Side-chain replacements in a nanobody against a DUF3243 protein

The target is a DUF3243 domain-containing protein from Bacilli, possibly represented here by a single domain. Its site consists of helical surfaces and a short connecting loop, with a mix of nonpolar, polar and charged side chains.

Target sequence: MGLLQNWEQWTSFLGKQVSDAKESGMPNKMIEKAAVQIGEYLAKNVDPQNEQERVLSDLWSVAEKDEKQAIASCIMKLVQNKPQH

The binder is a 114-residue nanobody (VHH), starting from this sequence: QVQLVETGGGLVQPGGSLRLSCTASGFDVSEFIRTWYRQAPGKQRELVAVIDSNESETNYTDSVRGRFTISRDNTKNMVYLQMNSLKPEDTAVYYCNVLIGLSWGQGTQVTVSS

Predicted complex (target, then binder):
Amino acid sequence: MGLLQNWEQWTSFLGKQVSDAKESGMPNKMIEKAAVQIGEYLAKNVDPQNEQERVLSDLWSVAEKDEKQAIASCIMKLVQNKPQH
Amino acid sequence: QVQLVETGGGLVQPGGSLRLSCTASGFDVSEFIRTWYRQAPGKQRELVAVIDSNESETNYTDSVRGRFTISRDNTKNMVYLQMNSLKPEDTAVYYCNVLIGLSWGQGTQVTVSS
Repeated sequence: MGLLQNWEQWTSFLGKQVSDAKESGMPNKMIEKAAVQIGEYLAKNVDPQNEQERVLSDLWSVAEKDEKQAIASCIMKLVQNKPQH
Repeated sequence: QVQLVETGGGLVQPGGSLRLSCTASGFDVSEFIRTWYRQAPGKQRELVAVIDSNESETNYTDSVRGRFTISRDNTKNMVYLQMNSLKPEDTAVYYCNVLIGLSWGQGTQVTVSS
């Protein structure tokens, strides 16, 4: 509940989960599939707690499968911190 | 909201085998990637094994590859971990999960001791 109330806390949490999965040897394809599955779970079971989540929820609600994969991929890149430079 | 119950742990001698089971309830998890984690005393929880929703793709941490096998039965919302050739360093509390740690059960203790 409180984790989703703050966008910075939420994206930091996701970043750590992705990093831990990569360090454990999980293939990127499987991590991306998990990200889509998280999105579907959240869309079905969790109401948005801020404007950022509301926009994502609205986009997700009209997205087709390929578009959901693209959204999830972008979020994964976002939460893994910015590029080195 | 998903509820997870791990069973099958116990005390076993080095070289022995155990089969862990995980029951999920409260939500249909058949479409989800399933995972096993473990936490040894004084260490951080680590991912041990993962299985895709279609049972055809699995991955393991290097220290257990070739000795542990993850499997699932989607009709029962269950995931399993067959642990063979157990070593003292496998001693830990084992946790099953859905995806990458969305919810935690109480875990099941595995102790490998001579």

Numbering is sequential along each chain and follows no antibody scheme. All structures and binding effects here are computed, with no experimental measurement behind them. Each variant is made from the incumbent, the best design so far, and compared with it.

At the start, the binder's CDR1 lies along target residues Met30, Lys33, Ala34, Gln37 and Tyr41. CDR2 meets the target's Gly25 to Pro27 loop, Met30 and Lys33, while CDR3 reaches target Gln17, Gln37 and Ile38.

E31G+I33N+I100L+G101M is predicted to boost binding. In CDR1, Ile33 rests against target Met30, Lys33 and Ala34; Asn33 keeps its backbone hydrogen bond to target Gln37 and adds hydrogen bonds to Gln37 and the Met30 backbone. Gly31 gives up the backbone bond that Glu31 makes to Gln37. In CDR3, Leu100 trades target Gln17 for Ala34 while keeping Ile38, and Met101 reaches target Asp20. The pose also shifts, so no single replacement can take the credit. All four are carried forward.

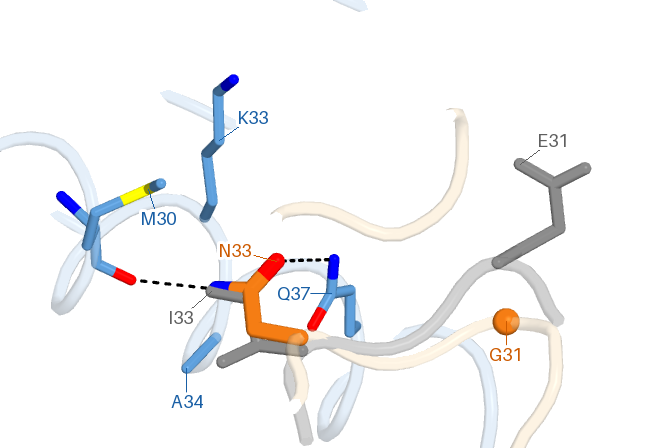
I33N and E31G near target Met30, Lys33, Ala34 and Gln37, with old side chains gray, new ones orange and target residues blue. Here and below, any dashes link polar atoms that lie close in one sampled model; the text goes by what most predictions agree on, which may be fewer bonds.

With V50N+S53F+N59D, predicted affinity falls sharply, and the variant cannot be placed reliably on the target. In the incumbent's CDR2, Val50 sits against target Met26 and Met30, Asn59 lies on target Pro27, and Ser53 only grazes target Gln37. Putting polar and charged groups against nonpolar neighbors may be costly, though the new phenylalanine could also contribute.

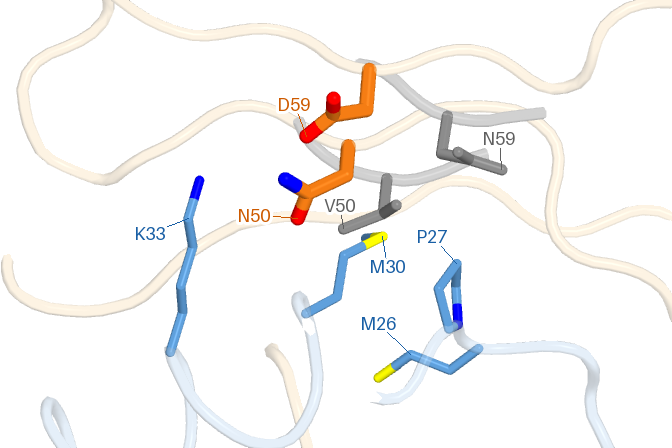
V50N and N59D with target Met26, Pro27, Met30 and Lys33.

F32M+L100T+M101H is a much poorer predicted binder, again without a dependable pose. It removes the binder's Phe32 ring from target Gln37 and Tyr41, puts a shorter, more polar residue where Leu100 meets target Ala34 and Ile38, and replaces the methionine beside target Asp20. Lost nonpolar surface is a plausible cause.

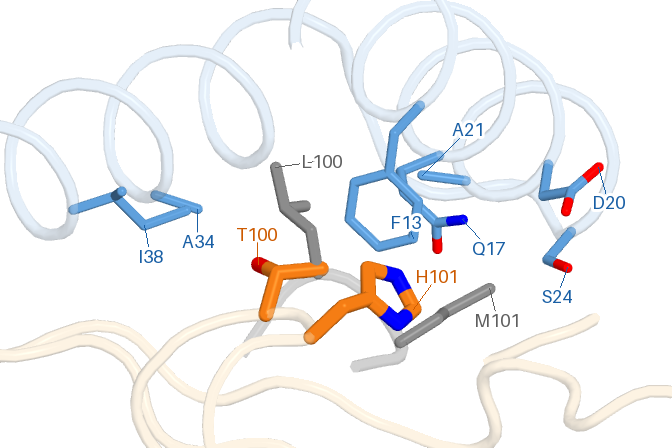
L100T and M101H with target Phe13, Gln17, Asp20, Ala21, Ser24, Ala34 and Ile38.

L102G is predicted to boost binding. The binder's Leu102 leans on target Phe13, whereas glycine just brushes Phe13 and Gln17. Its CDR3 neighbors gain, however: Leu100 now reaches target Ala35, and Met101 reaches target Ile38. Removing the side chain probably lets the loop settle more closely against the helices. This variant becomes the incumbent.

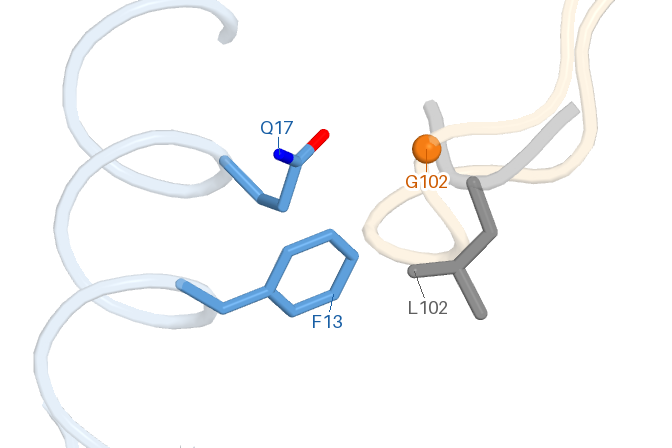
L102G with target Phe13 and Gln17.

Predicted affinity falls steeply with T35E+V50W+S53R+E57W, which yields no trustworthy complex. The incumbent's Thr35 and Val50 both touch target Met26, and its Glu57 forms salt bridges with target Lys29 and Lys33. The variant puts a charge and a bulky ring near the methionine, removes the acid, and adds a positive residue near the lysines. Crowding and mismatched charge may both matter.

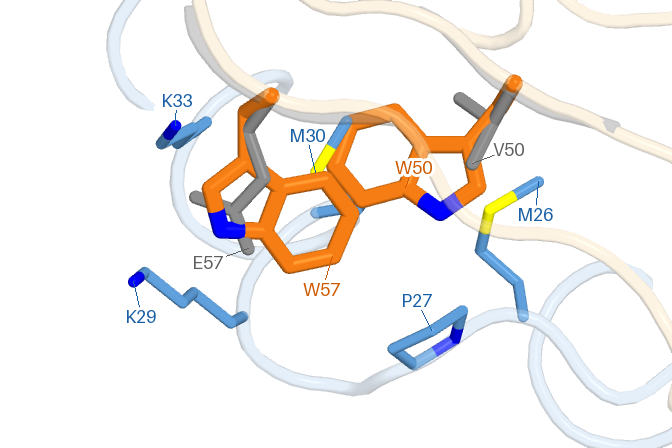
V50W and E57W laid onto the incumbent's pose, with target Met26, Pro27, Lys29, Met30 and Lys33.

G31T+N33F+E57F+L100T is predicted to diminish binding severely, and its pose is unresolved. Phenylalanine can reproduce neither the side-chain hydrogen bonding of binder Asn33 nor the salt bridges of Glu57. Threonine also seems a poor stand-in for Leu100, which by now nestles among target Gln17, Val18, Ile31, Ala34, Ala35 and Ile38. These possible costs cannot be separated.

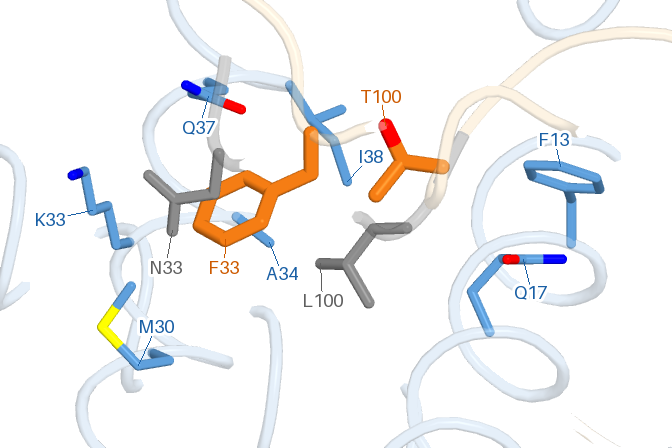
L100T and N33F with target Phe13, Gln17, Met30, Lys33, Ala34, Gln37 and Ile38.

R34M+S53D+L99V is a better predicted binder. Where Ser53 has only a marginal contact with target Gln37, Asp53 forms a salt bridge with target Lys33. Val99 keeps the leucine's contacts with target Met26 and Ala34 but gives up Met30, and binder position 34 has no steady target contact either way. A few contacts elsewhere lapse, including binder Phe27 with target Tyr41. The added charge pairing is an appealing explanation, but it is not tested alone here. All three replacements stay.

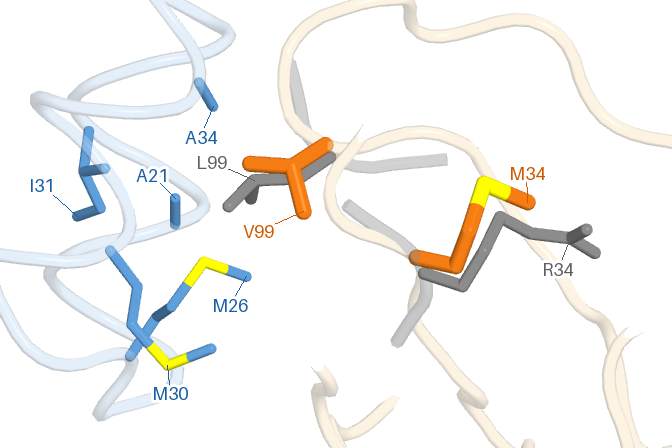
L99V and R34M with target Ala21, Met26, Met30, Ile31 and Ala34.

For G31T+F32L+L100T, predicted affinity falls a long way, and no credible pose emerges. Binder Gly31 contributes little direct contact, but Phe32 spans target Gln37, Ile38 and Tyr41, and Leu100 fills the largely nonpolar patch between the helices. Shrinking both probably weakens the center of the interface. L100T recurs in variants that lose their pose, though always with other changes.

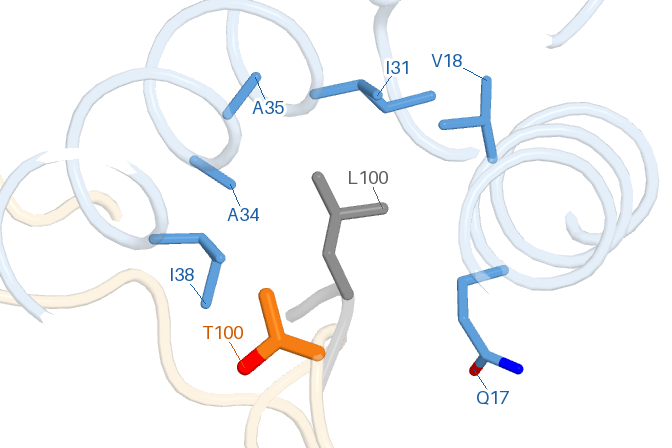
L100T laid onto the incumbent's pose, with target Gln17, Val18, Ile31, Ala34, Ala35 and Ile38.

F32S+D53Y+L100I is likewise a far poorer predicted binder with an uncertain placement. Serine removes the binder's ring beside target Tyr41, and tyrosine removes the acid facing target Lys33. Isoleucine branches closer to the backbone than leucine and may fit the patch around target Val18 and Ile31 differently. The starting design binds in the model with Ile100, so that residue need not be the main cause.

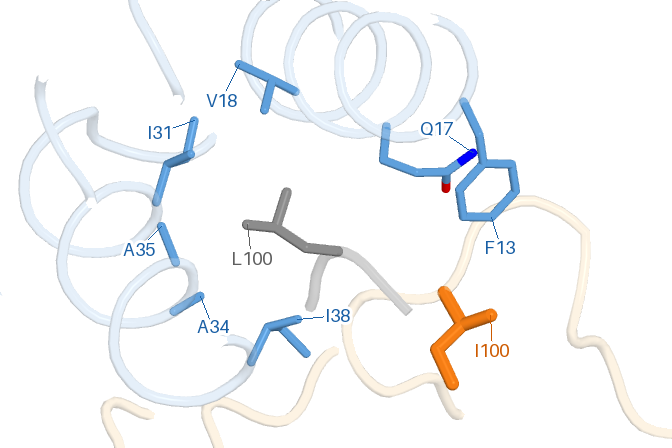
L100I laid onto the incumbent's pose, with target Phe13, Gln17, Val18, Ile31, Ala34, Ala35 and Ile38.

F32I+T35Q+V50D is predicted to diminish binding. Ile32 only skims target Gln37 and Tyr41 and loses Ile38. Asp50 keeps target Met30 but loses Met26, which Gln35 now contacts. Binder Gln44 gains a hydrogen bond to target Glu23, but Asn33 loses its bond to the target Met30 backbone and Asp52 its salt bridge to target Lys33. The peripheral gain apparently cannot offset the central losses.

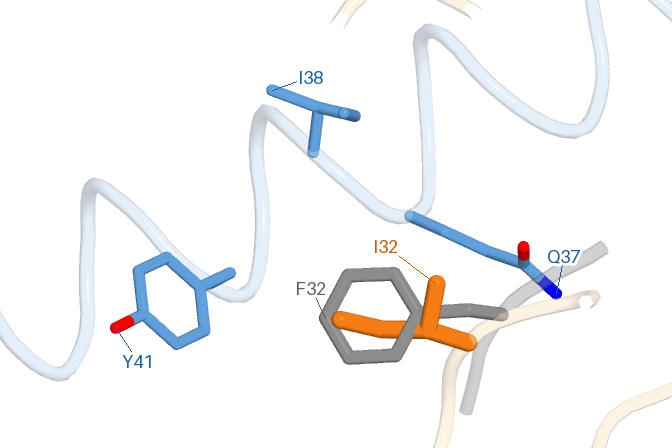
F32I with target Gln37, Ile38 and Tyr41.

M101K alone makes predicted affinity fall sharply. Methionine lies against target Ile38, while lysine leaves it and makes only glancing contact with target Phe13 and Gln17. Binder Leu100 is displaced too, losing target Gln17 and Val18 and picking up Tyr41, and Val99 exchanges target Met26 for Ile38. A charged tip seems to suit this nonpolar spot badly enough to rearrange CDR3.

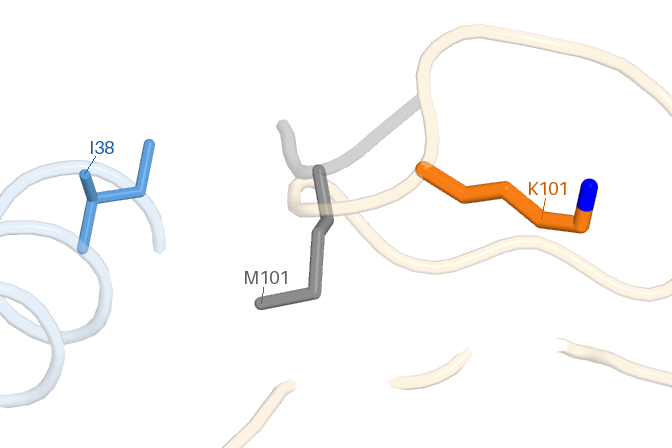
M101K with target Ile38.

N33L gives a poorer predicted binder. Leucine touches target Met30 and Lys33 and retains the backbone hydrogen bond to target Gln37, but loses asparagine's other bonds to Gln37 and the Met30 backbone. Since the two side chains are similar in size, this single replacement suggests that the amide's hydrogen bonding is worth more here than nonpolar contact.

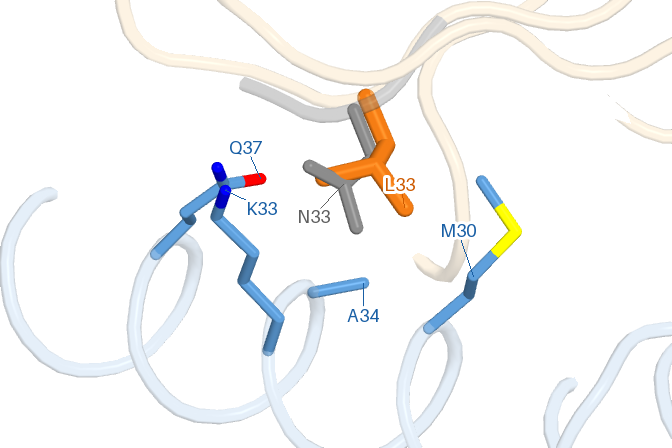
N33L with target Met30, Lys33, Ala34 and Gln37.

Predicted affinity rises with V29I+T35S+E57D. The shorter Asp57 keeps the salt bridge to target Lys29 and also touches target Met30. Binder position 29 has no steady target contact, and position 35 remains at the fringe of target Met26. Elsewhere, framework Tyr37 gains a hydrogen bond to target Ser24, and binder Asp52 gains contact with Met30. The small changes may together allow a closer fit, and all three pass into the incumbent.

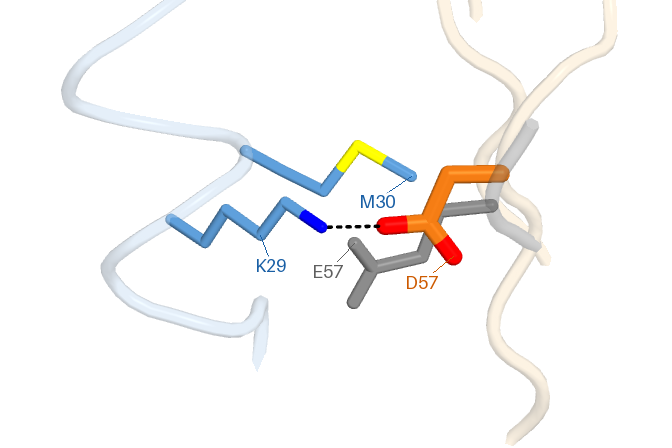
E57D with target Lys29 and Met30.

I29V+S35T+N54S+V99A, which undoes two of those replacements, is predicted to diminish binding. Contacts at binder positions 29, 35 and 54 hardly change, but Ala99 only grazes target Met26 and Ala34, where valine sits firmly. Binder Phe32 also loses target Ile38, and Tyr37 parts from target Ser24. Alanine may be too small to fill this space, although the reversions could share the blame.

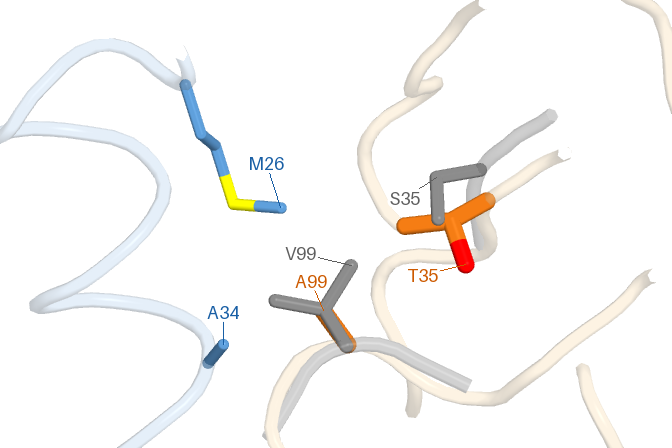
V99A and S35T with target Met26 and Ala34.

D53N leaves predicted affinity about unchanged. The binder's salt bridge to target Lys33 becomes a hydrogen bond to the same residue. A polar partner thus appears sufficient here, perhaps because binder Asp52 already supplies a charge. The incumbent keeps Asp53.

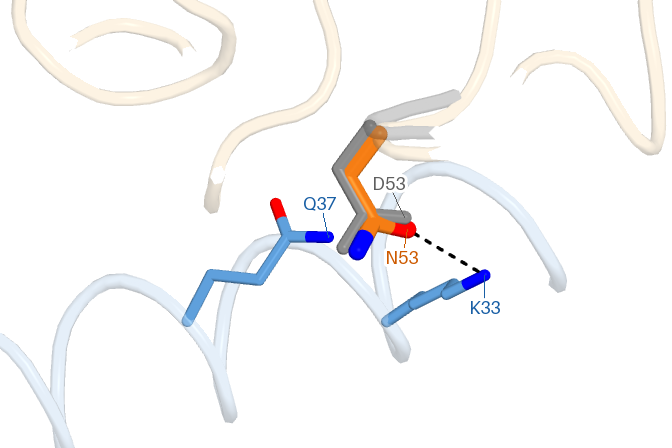
D53N with target Lys33 and Gln37.

G31Y is neither a better nor a poorer predicted binder. Tyrosine, like glycine, has only fleeting contact with target Gln37, suggesting room for a large side chain but little to gain from it. Binder Tyr37 loses target Ser24 and Asp52 loses target Met30 without evident cost, so those contacts may be dispensable. Gly31 remains.

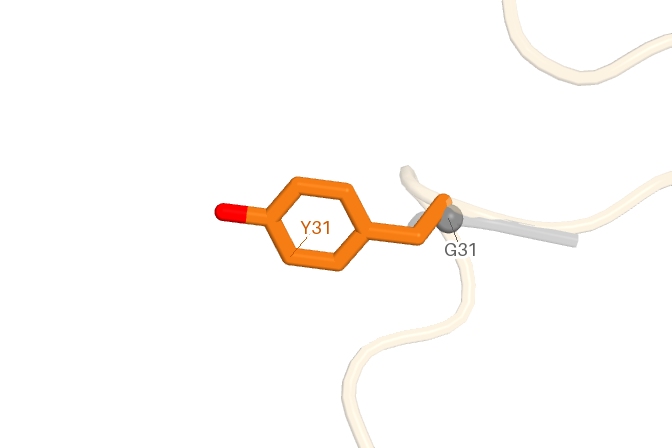
G31Y, with no target residue close enough to be drawn.

D52E+D53A+S56G+V99L is predicted to diminish binding greatly. Glu52 preserves the contacts with target Met30 and Lys33, Ala53 loses its salt bridge to Lys33, and position 56 stays off the target. Leu99 adds target Ala21 and Ile31, yet binder Asn33 loses its bond to the Met30 backbone, and framework Tyr37 and Leu47 lose interactions with target Ser24. Earlier incumbents accommodate Leu99, so the trouble may lie in combining it with the altered CDR2.

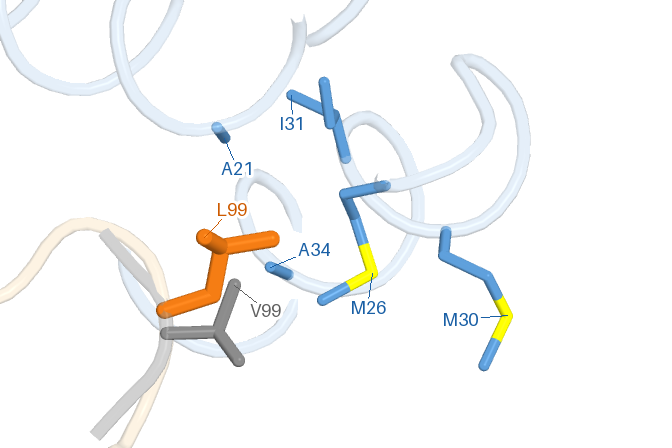
V99L with target Ala21, Met26, Met30, Ile31 and Ala34.

F32I+M101L+G102K is a much poorer predicted binder. Ile32 loses target Ile38 and Tyr41 and scarcely reaches Gln37. Leu101 keeps the methionine's contact with Ile38, while Lys102 hovers near target Gln17, Asp20 and Ala21 without forming a salt bridge. The missing ring and the return of bulk at binder position 102 are both plausible costs.

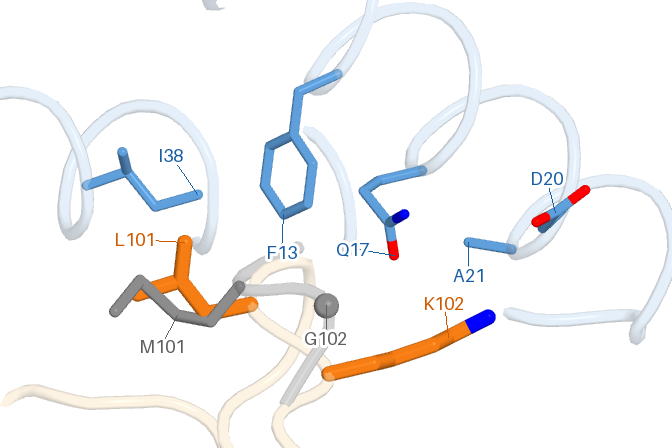
M101L and G102K with target Phe13, Gln17, Asp20, Ala21 and Ile38.

The best design overall is the incumbent formed by V29I+T35S+E57D. It is a far better predicted binder than the start, with a confidently modelled interface, and carries V29I+E31G+I33N+R34M+T35S+S53D+E57D+L99V+I100L+G101M+L102G.

Its sequence: QVQLVETGGGLVQPGGSLRLSCTASGFDISGFNMSWYRQAPGKQRELVAVIDDNESDTNYTDSVRGRFTISRDNTKNMVYLQMNSLKPEDTAVYYCNVVLMGSWGQGTQVTVSS

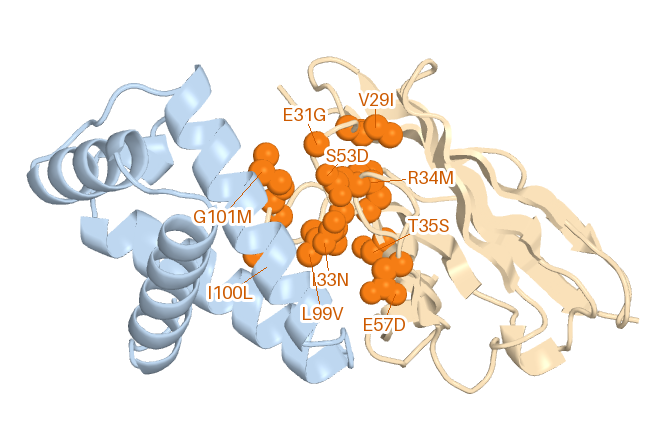
The whole final complex, with the target pale blue, the binder pale orange and side chains that differ from the start as orange spheres.

Against this target, the predictions favor a nonpolar CDR3 core: Leu100 among target Val18, Ile31, Ala34, Ala35 and Ile38, an uncharged residue such as Met101 on Ile38, and a medium-sized Val99 against target Met26 and Ala34. Glycine at binder position 102 appears to give that core room. In CDR1, they favor the Phe32 ring across target Gln37, Ile38 and Tyr41, and the Asn33 amide for hydrogen bonds to Gln37 and the Met30 backbone. In CDR2, they favor a compact, nonpolar Val50 on the target's methionines and short acids at 52 and 57 facing target Lys33 and Lys29, with either aspartate or asparagine at 53.

The clearest things to avoid, each tested alone in the models, are lysine at binder position 101 and leucine at 33 or 102. Evidence from combined replacements also argues against losing the ring at 32, threonine at 100, polar or bulky residues at 50, and aromatic residues in place of the CDR2 acids.